Researcher: The target is a bacterial peptidyl-prolyl cis-trans isomerase: MRRVLEGDTVSLHLVARVAGTGELLDSTRETNEPLSFVVGRHTVIPGLEDAVTGMSVGEVRSVDVSPERAFGLRDERRVTEIERDRVPPEAEEGDILRVDGAPMKVIEITGSFVVVDGNHPLAGKALSLEVELLDIAGVAPAAGGAPA

The starting antibody Fv is: VH: EVQLQQSGPELVQPGASVKISCKTSGYTFTDDLIHWVKQSHGKSLEWIGGINPDTGGPSYKQSFKDKATLTVDKSSSTAYMELNSLTSEDSAVYYCATERFDYWGQGTLVTVSA VL: DILLTQSPAILSVSPGERVSFSCRASQSVNQFLHWFQQRINGSPRLLIEYATLPQSGIPSRFSGSGSGTDFTLTINSVESEDIADYYCQQSGLFRITFGSGTKLEIK

The predicted pose of the binder on its target:
């Protein structure tokens, strides 16, 4: 039985959610449009490459992916304070602002300053992935190979 | 400043192949995925796929995995898309873009005519 | 792919009017929804990231709102240079989807 190895091209269905809350992040099943990529080429998050490795066609695998294998850990140094007058008066907690060129999420508003968070929105979040492997194809020979 | 400069327009016969280049400058080529997008006349934008320029690893929308081949040349900071077995359905403008889509190439018109 | 339906297909307004563009997703995209402007013969231009965040250099008359499945791009007071097609885009974890588009015309 063939199993996925590094260098293989895979096609798969994927449902991705935030672990714990169940918030849907992406699903190929609703559009019936599978994802294809070459394993081990870092075109997708590491946790997905981990999950698909060793799968056989037709297998469904459910995995939890740690933040380190998804969008990374939170960096508390990306949380800063800015003066209230740099922020629109209608701004609310949860809003995203551009501060000095970078996207920052408002996490606290006081009368004098606003606390903003420059982390990726999914930083620190574990993911739940459901993967169904549809196809495995090997890597074609290097450039200059004869036509098949 | 960041720039993506694409190769010029192509007029080709059905069944031929075409290879479009996207030369980048103004940033570190290996830091961003490069996306490719199709726009047929009078239609919306359609994502074709993306490529990690550090590893050369592509990903594709399923409908394009047998139509398009994405490659890179790190030494020239250039991404390529090859379209094979062209038909009139492939006539479109093709764009390259950076990972966040904050920078786009100028587009390459491909016209497939009998 | 997530289906992104934009309505209406065409908006015709007079200069100075407020205009809103609708984008509806077939499933929640949270705040991973972005807006683009494409002038005739031009490349797409990123206007709004994460539903609400304007790109640097975008005129303040442009704003975005919404989350989940319903999103709106608003031009507070339309100018002639705003004649363009407008697209929403979902940046999925592994895939990218563009909306059907809305053409803005000036009467």
């Amino acid at each position: 039985m063939r199993r996925v190895l590094e260098g293989d091209t895979v096609s798969l269905h994927l449902v991705a959610r935030v672990a714990g809350t169940g918030e849907l992040l992406d699903s190929t099943r609703e559009t019936n449009e599978p994802l294809s990529f070459v394993v081990g080429r870092h075109t997708v998050i590491p946790g997905l490459e981990d999950a698909v490795t060793g799968m056989s066609v037709g297998e469904v695998r459910s995995v939890d992916v740690s933040p380190e294998r998804a969008f990374g850990l939170r960096d508390e140094r990306r949380v800063t304070e800015i003066e209230r007058d740099r922020v629109p008066p209608e701004a609310e907690e949860g809003d995203i602002l551009r501060v000095d060129g970078a996207p920052m999420k408002v996490i606290e508003i006081t009368g004098s300053f606003v606390v903003v968070d420059g982390n990726h929105p999914l930083a620190g979040k574990a993911l739940s992935l459901e993967v169904e492997l549809l196809d495995i194809a090997g890597v074609a020979p290097a450039a200059g190979g004869a036509p098949a | 400043e960041v720039q993506l400069q694409q190769s010029g327009p192509e007029l080709v016969q059905p069944g031929a192949s075409v290879k479009i280049s996207c030369k980048t400058s103004g940033y570190t080529f290996t830091d961003d995925l490069i996306h490719w997008v199709k726009q047929s006349h009078g239609k919306s934008l359609e994502w074709i796929g993306g490529i990690n320029p550090d590893t050369g690893g592509p990903s594709y929308k399923q409908s394009f995995k047998d139509k398009a081949t994405l490659t890179v040349d790190k030494s020239s900071s250039t991404a390529y898309m090859e379209l094979n077995s062209l038909t009139s359905e492939d006539s479109a403008v093709y764009y390259c873009a950076t990972e966040r889509f904050d920078y786009w190439g100028q587009g390459t018109l491909v016209t497939v005519s009998a | 792919d997530i289906l992104l339906t934009q309505s209406p297909a065409i908006l015709s307004v007079s200069p100075g009017e407020r205009v809103s563009f609708s984008c509806r997703a077939s499933q929640s995209v949270n705040q991973f929804l972005h807006w683009f402007q494409q002038r005739i013969n031009g490349s797409p231009r990123l206007l709004i990231e994460y539903a609400t965040l304007p790109q640097s250099g975008i005129p303040s008359r442009f704003s975005g709102s919404g989350s989940g499945t319903d999103f709106t791009l608003t031009i507070n007071s339309v100018e002639s240079e705003d004649i363009a097609d407008y697209y929403c885009q979902q940046s999925g974890l592994f895939r990218i989807t563009f909306g059907s588009g809305t053409k803005l015309e000036i009467k």

Modeller: All structures and effects here are computed predictions for the binding interface, not measurements.

Researcher: Numbering sequentially along the antibody's heavy chain (HC) and light chain (LC), what does HC S59Q in CDR-H2 do?

Modeller: It is predicted to be neutral, so the starting sequence remains the working design. Serine rests against target F37, while the longer glutamine also reaches target L35 and T43. That extra reach brings no clear gain, perhaps because a polar amide is an indifferent partner for a largely hydrophobic patch.

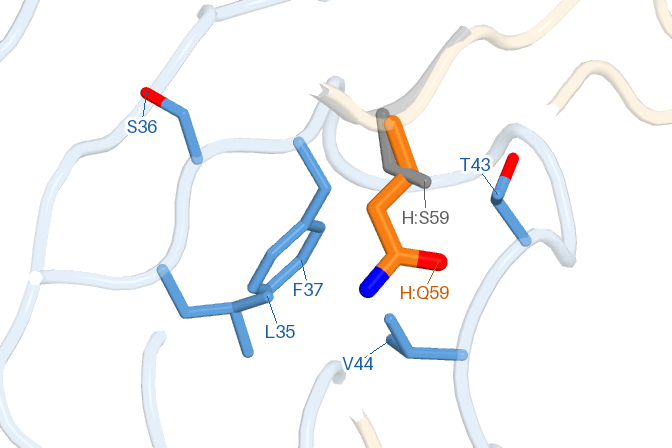
HC S59Q beside target L35, F37 and T43, with the old side chain gray, the new one orange and target residues blue. Here and below, any dashes link polar atoms that lie close in one sampled model; the text follows the consensus of the predictions, so the two can differ.

Researcher: What about HC G57S, in the same loop?

Modeller: The change is predicted to be deleterious and is dropped. The glycine backbone hydrogen-bonds to target T43, but the serine variant cannot be placed reliably, so its contacts are unknown. Glycine permits backbone angles that other residues resist, which may matter here.

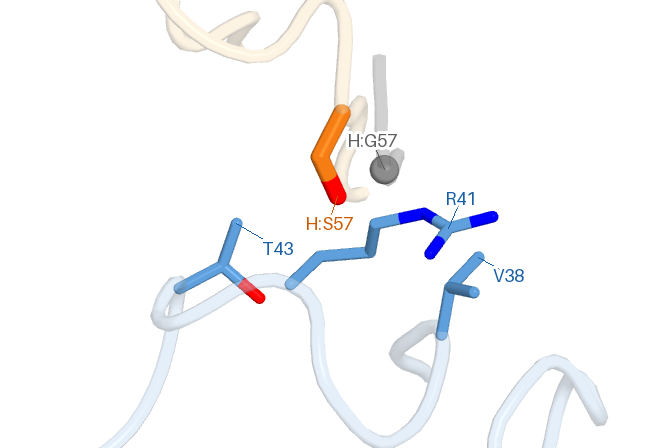
HC G57S with target V38, R41 and T43.

Researcher: And LC L93I, in CDR-L3?

Modeller: This one is predicted to be beneficial and enters the working design. Like leucine, isoleucine lies against target L25 and F71 and hydrogen-bonds through its backbone to D26, though it no longer presses against D26. Elsewhere, HC P58 gains a backbone bond to target V38, and HC Q62 bonds to target S11 and P34. The gain may reflect a better overall seating as much as a better local fit.

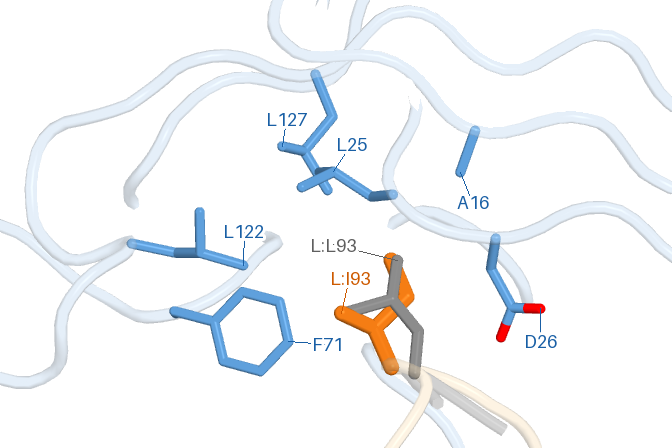
LC L93I with target L25, D26 and F71.

Researcher: How does HC G57Y fare?

Modeller: It is predicted to be deleterious, and glycine stays. Tyrosine leans on target R41, but the backbone bond to T43 disappears and the antibody shifts on the target. HC N52 and T55 also lose hydrogen bonds to the backbone of the target's R41–H42 loop. The ring seems to disturb a close approach between the loops.

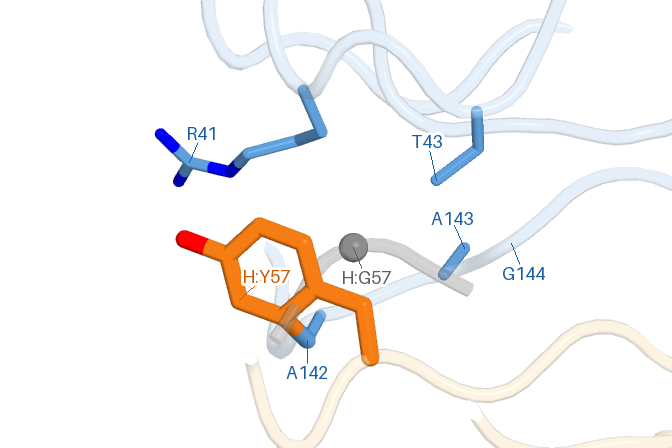
HC G57Y with target R41 and T43.

Researcher: What happens with LC I93M?

Modeller: Methionine is predicted to be deleterious, so isoleucine is kept. It still meets target L25 and F71 and extends to A16, but the backbone bond to D26 is lost, as is the bond from HC Q62 to target P34. A long, flexible side chain may hold this loop less well than a branched one.

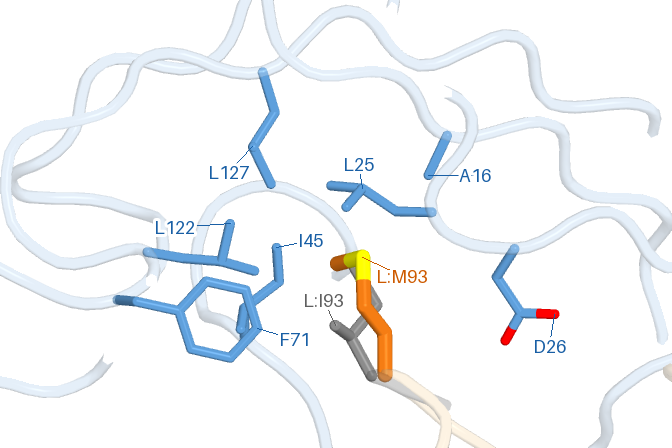
LC I93M with target A16, L25, D26 and F71.

Researcher: And HC S59I?

Modeller: Isoleucine here is predicted to be beneficial and is carried forward. Where serine meets only target F37, it covers L35, F37 and T43, although HC G57 loses its bond to T43. Glutamine reaches the same residues without benefit, which suggests that this patch rewards nonpolar surface more than length.

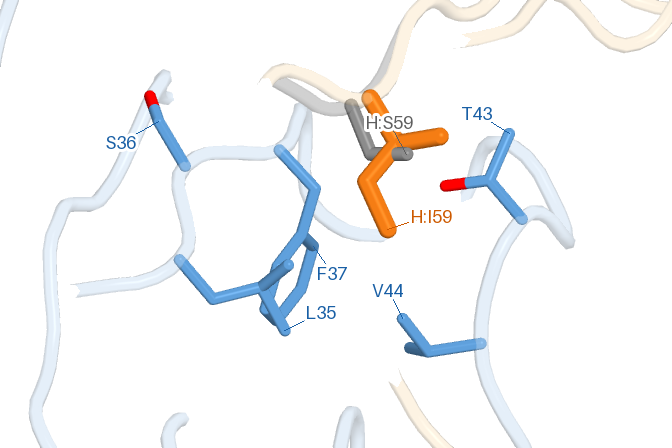
HC S59I with target L35, F37 and T43.

Researcher: With HC I59 in place, what does HC G57Y do?

Modeller: It is predicted to be strongly deleterious and is discarded. Glycine now only grazes target R41 and T43, whereas tyrosine both lies against R41 and hydrogen-bonds to it. However, HC N52 loses its bond to target H42, and HC T55 loses its hold on R41. Glycine's value therefore seems to lie in its small size or flexibility, which lets its neighbours reach the target.

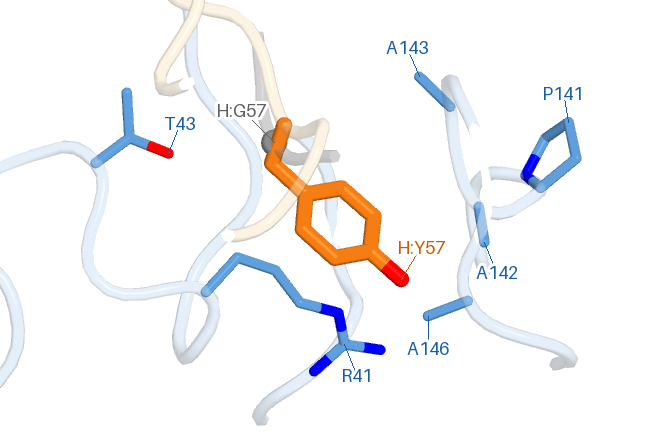
HC G57Y with target R41 and T43.

Researcher: What about HC N52D together with HC P58A?

Modeller: The pair is predicted to be strongly deleterious, and neither is kept. Asparagine hydrogen-bonds to the backbone of target H42, while aspartate, which has no amide to donate a bond, hardly reaches it. Proline sits against target V38, while alanine only brushes V38 and T43 and constrains the loop less. Either loss could be responsible.

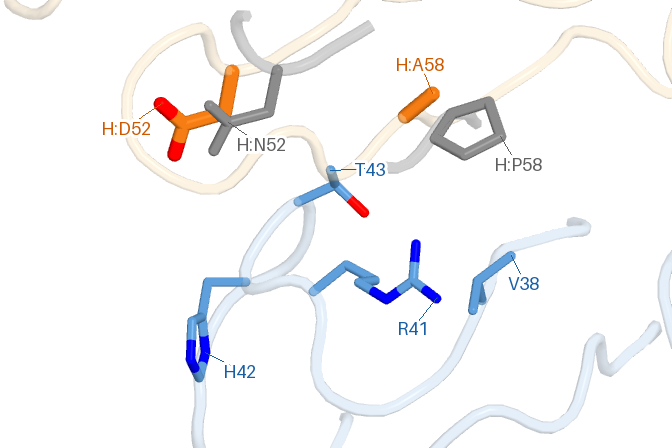
HC N52D and HC P58A with target V38, H42 and T43.

Researcher: How does LC L53Y, in CDR-L2, turn out?

Modeller: Tyrosine is predicted to be deleterious, so leucine remains. Leucine nestles among target I96, L97, R98 and P103, but tyrosine keeps only L97 and R98. Neighbouring LC P54 also loses its backbone bond to R98. A flat ring apparently fits this surface less well than a compact aliphatic group.

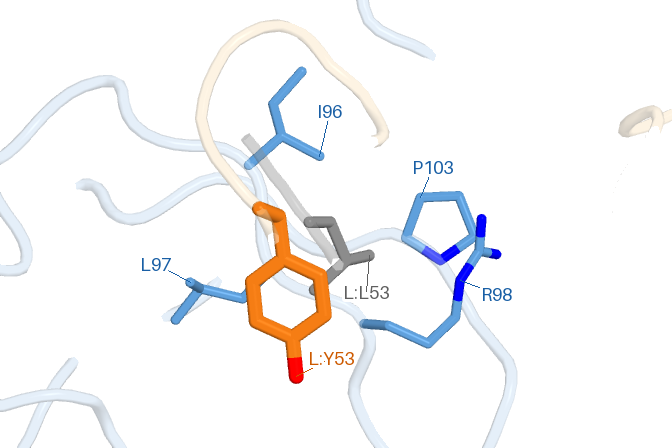
LC L53Y with target I96, L97, R98 and P103.

Researcher: And HC I59F combined with LC Q55D?

Modeller: Together they are predicted to be strongly deleterious, and the working design stands. Phenylalanine retains target T43 but gives up the L35 and F37 contacts that isoleucine makes. In CDR-L2, aspartate replaces glutamine's hydrogen bond to target R98 with a salt bridge. The lost hydrophobic contact is a plausible cause, but this trial cannot separate the changes.

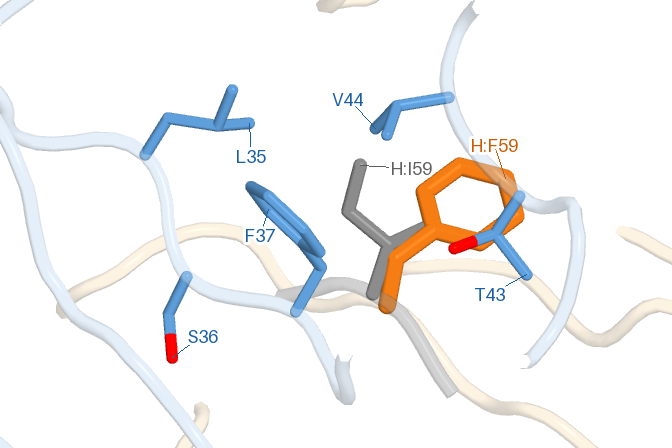
HC I59F with target L35, F37 and T43.

Researcher: What if LC I93L restores the original residue?

Modeller: The reversal is predicted to be neutral, and isoleucine stays. Both residues touch target L25 and F71. Leucine also rests against D26 and makes the backbone bond to it, which isoleucine lacks in the current model. Isoleucine's earlier advantage may thus depend on the rest of the interface.

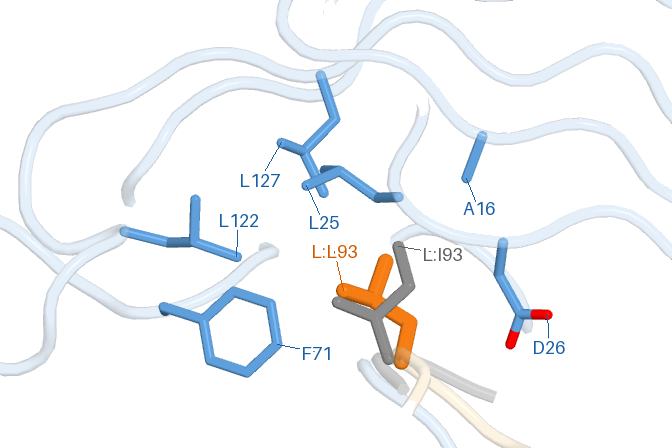
LC I93L with target L25, D26 and F71.

Researcher: What do HC L33K in CDR-H1 and HC R100M in CDR-H3 do together?

Modeller: They are predicted to be beneficial, and both join the working design. Leucine scarcely reaches target T43, whereas lysine donates a hydrogen bond to its backbone. Arginine sits near the like-charged target R98, and methionine removes that pairing without making a steady contact of its own. HC T55 and G57 also gain backbone bonds to target R41 and T43, respectively. The added bonds, the relief of repulsion or both could explain the gain.

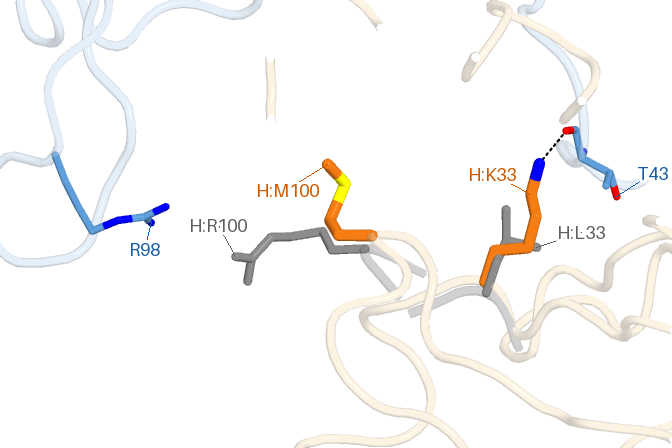
HC L33K and HC R100M with target T43 and R98.

Researcher: And LC I93V?

Modeller: Valine is predicted to be neutral and is not adopted. It gives up isoleucine's contact with target A16 but preserves those with L25 and F71 and the backbone bond to D26. Given that methionine also reaches A16 and fares worse, that contact seems to count for little.

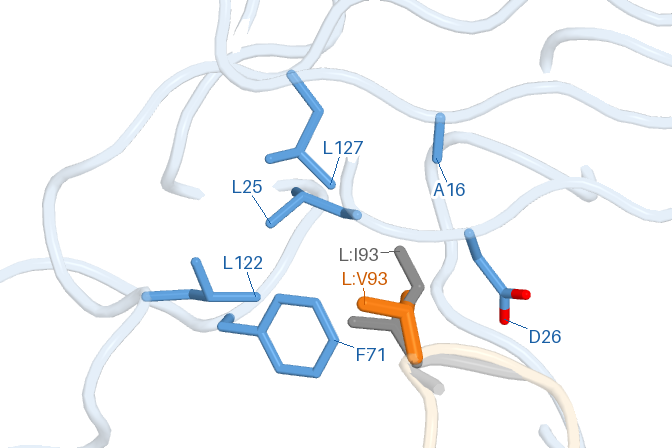
LC I93V with target A16, L25, D26 and F71.

Researcher: What about HC K33L with LC G92V?

Modeller: This combination is predicted to be deleterious and is set aside. In CDR-L3, valine settles against target L25, which glycine only skims. Leucine, however, loses lysine's bond to target T43, and the backbone bonds that HC T55 and G57 gained alongside lysine vanish too. That hints that lysine supports this network, though valine could also be contributing to the decline.

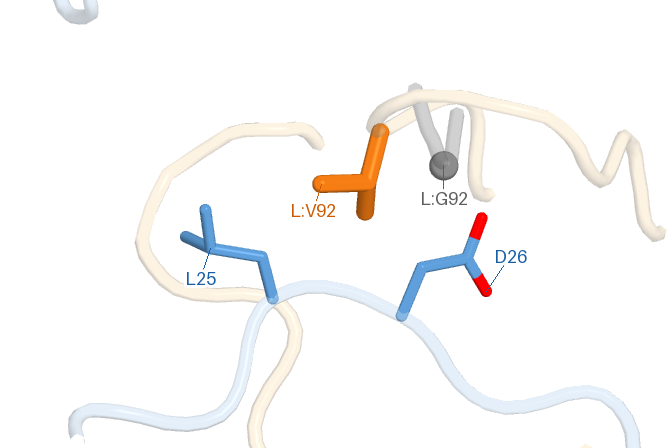
LC G92V with target L25 and D26.

Researcher: And HC N52K with LC Y50F?

Modeller: The effect is predicted to be neutral, leaving the working design unchanged. Lysine trades asparagine's hydrogen bond to target H42 for close contact with H42 and T43. In CDR-L2, phenylalanine meets target I96 and P103 just as tyrosine does. Both the asparagine bond and the tyrosine hydroxyl appear dispensable, unless opposing effects cancel.

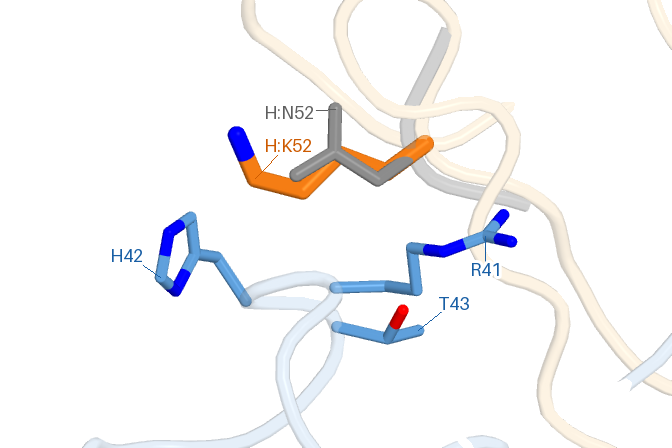
HC N52K with target R41, H42 and T43.

Researcher: Which design is best overall?

Modeller: The one carrying HC L33K, S59I and R100M with LC L93I. It is predicted to be far better than the start, and its modelled interface is a confident one. Its sequence is: VH: EVQLQQSGPELVQPGASVKISCKTSGYTFTDDKIHWVKQSHGKSLEWIGGINPDTGGPIYKQSFKDKATLTVDKSSSTAYMELNSLTSEDSAVYYCATEMFDYWGQGTLVTVSA VL: DILLTQSPAILSVSPGERVSFSCRASQSVNQFLHWFQQRINGSPRLLIEYATLPQSGIPSRFSGSGSGTDFTLTINSVESEDIADYYCQQSGIFRITFGSGTKLEIK

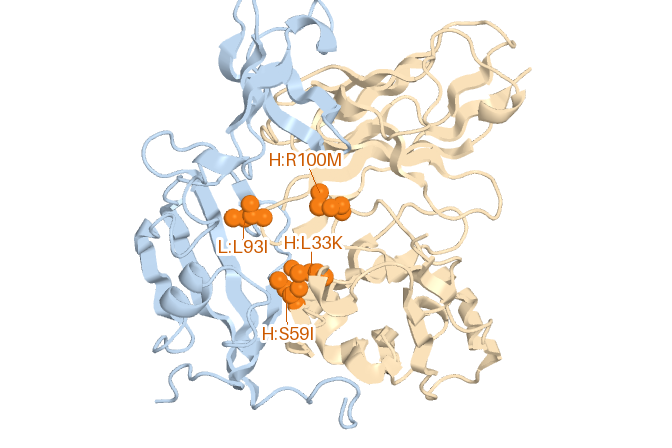
The whole final complex, with the target pale blue, the antibody pale orange and side chains that differ from the start as orange spheres.

Researcher: So what does this target want from a binder?

Modeller: The predictions favor branched aliphatic side chains on its hydrophobic patches: isoleucine at HC 59 against target L35 and F37, leucine at LC 53 against target I96 and P103, and isoleucine, leucine or valine at LC 93 against target L25 and F71. LC F94, nestled among target L14, V44, I45 and L48, and LC R95, salt-bridged to target D26, are also central in the model, though no trial varies them.

The target's R41–T43 loop appears to want a close, hydrogen-bonded approach, supplied by HC K33, N52, T55 and G57. Around target R98, the favored design has acidic LC E49, polar LC Q55 and an uncharged residue at HC 100, although removing the arginine there is never tested alone.

The predictions disfavor replacing HC G57 with serine or tyrosine, and placing tyrosine at LC 53 or methionine at LC 93. They also disfavor the pairings HC N52D with P58A, HC I59F with LC Q55D, and HC K33L with LC G92V. A new contact is not expected to help when it costs the surrounding fit.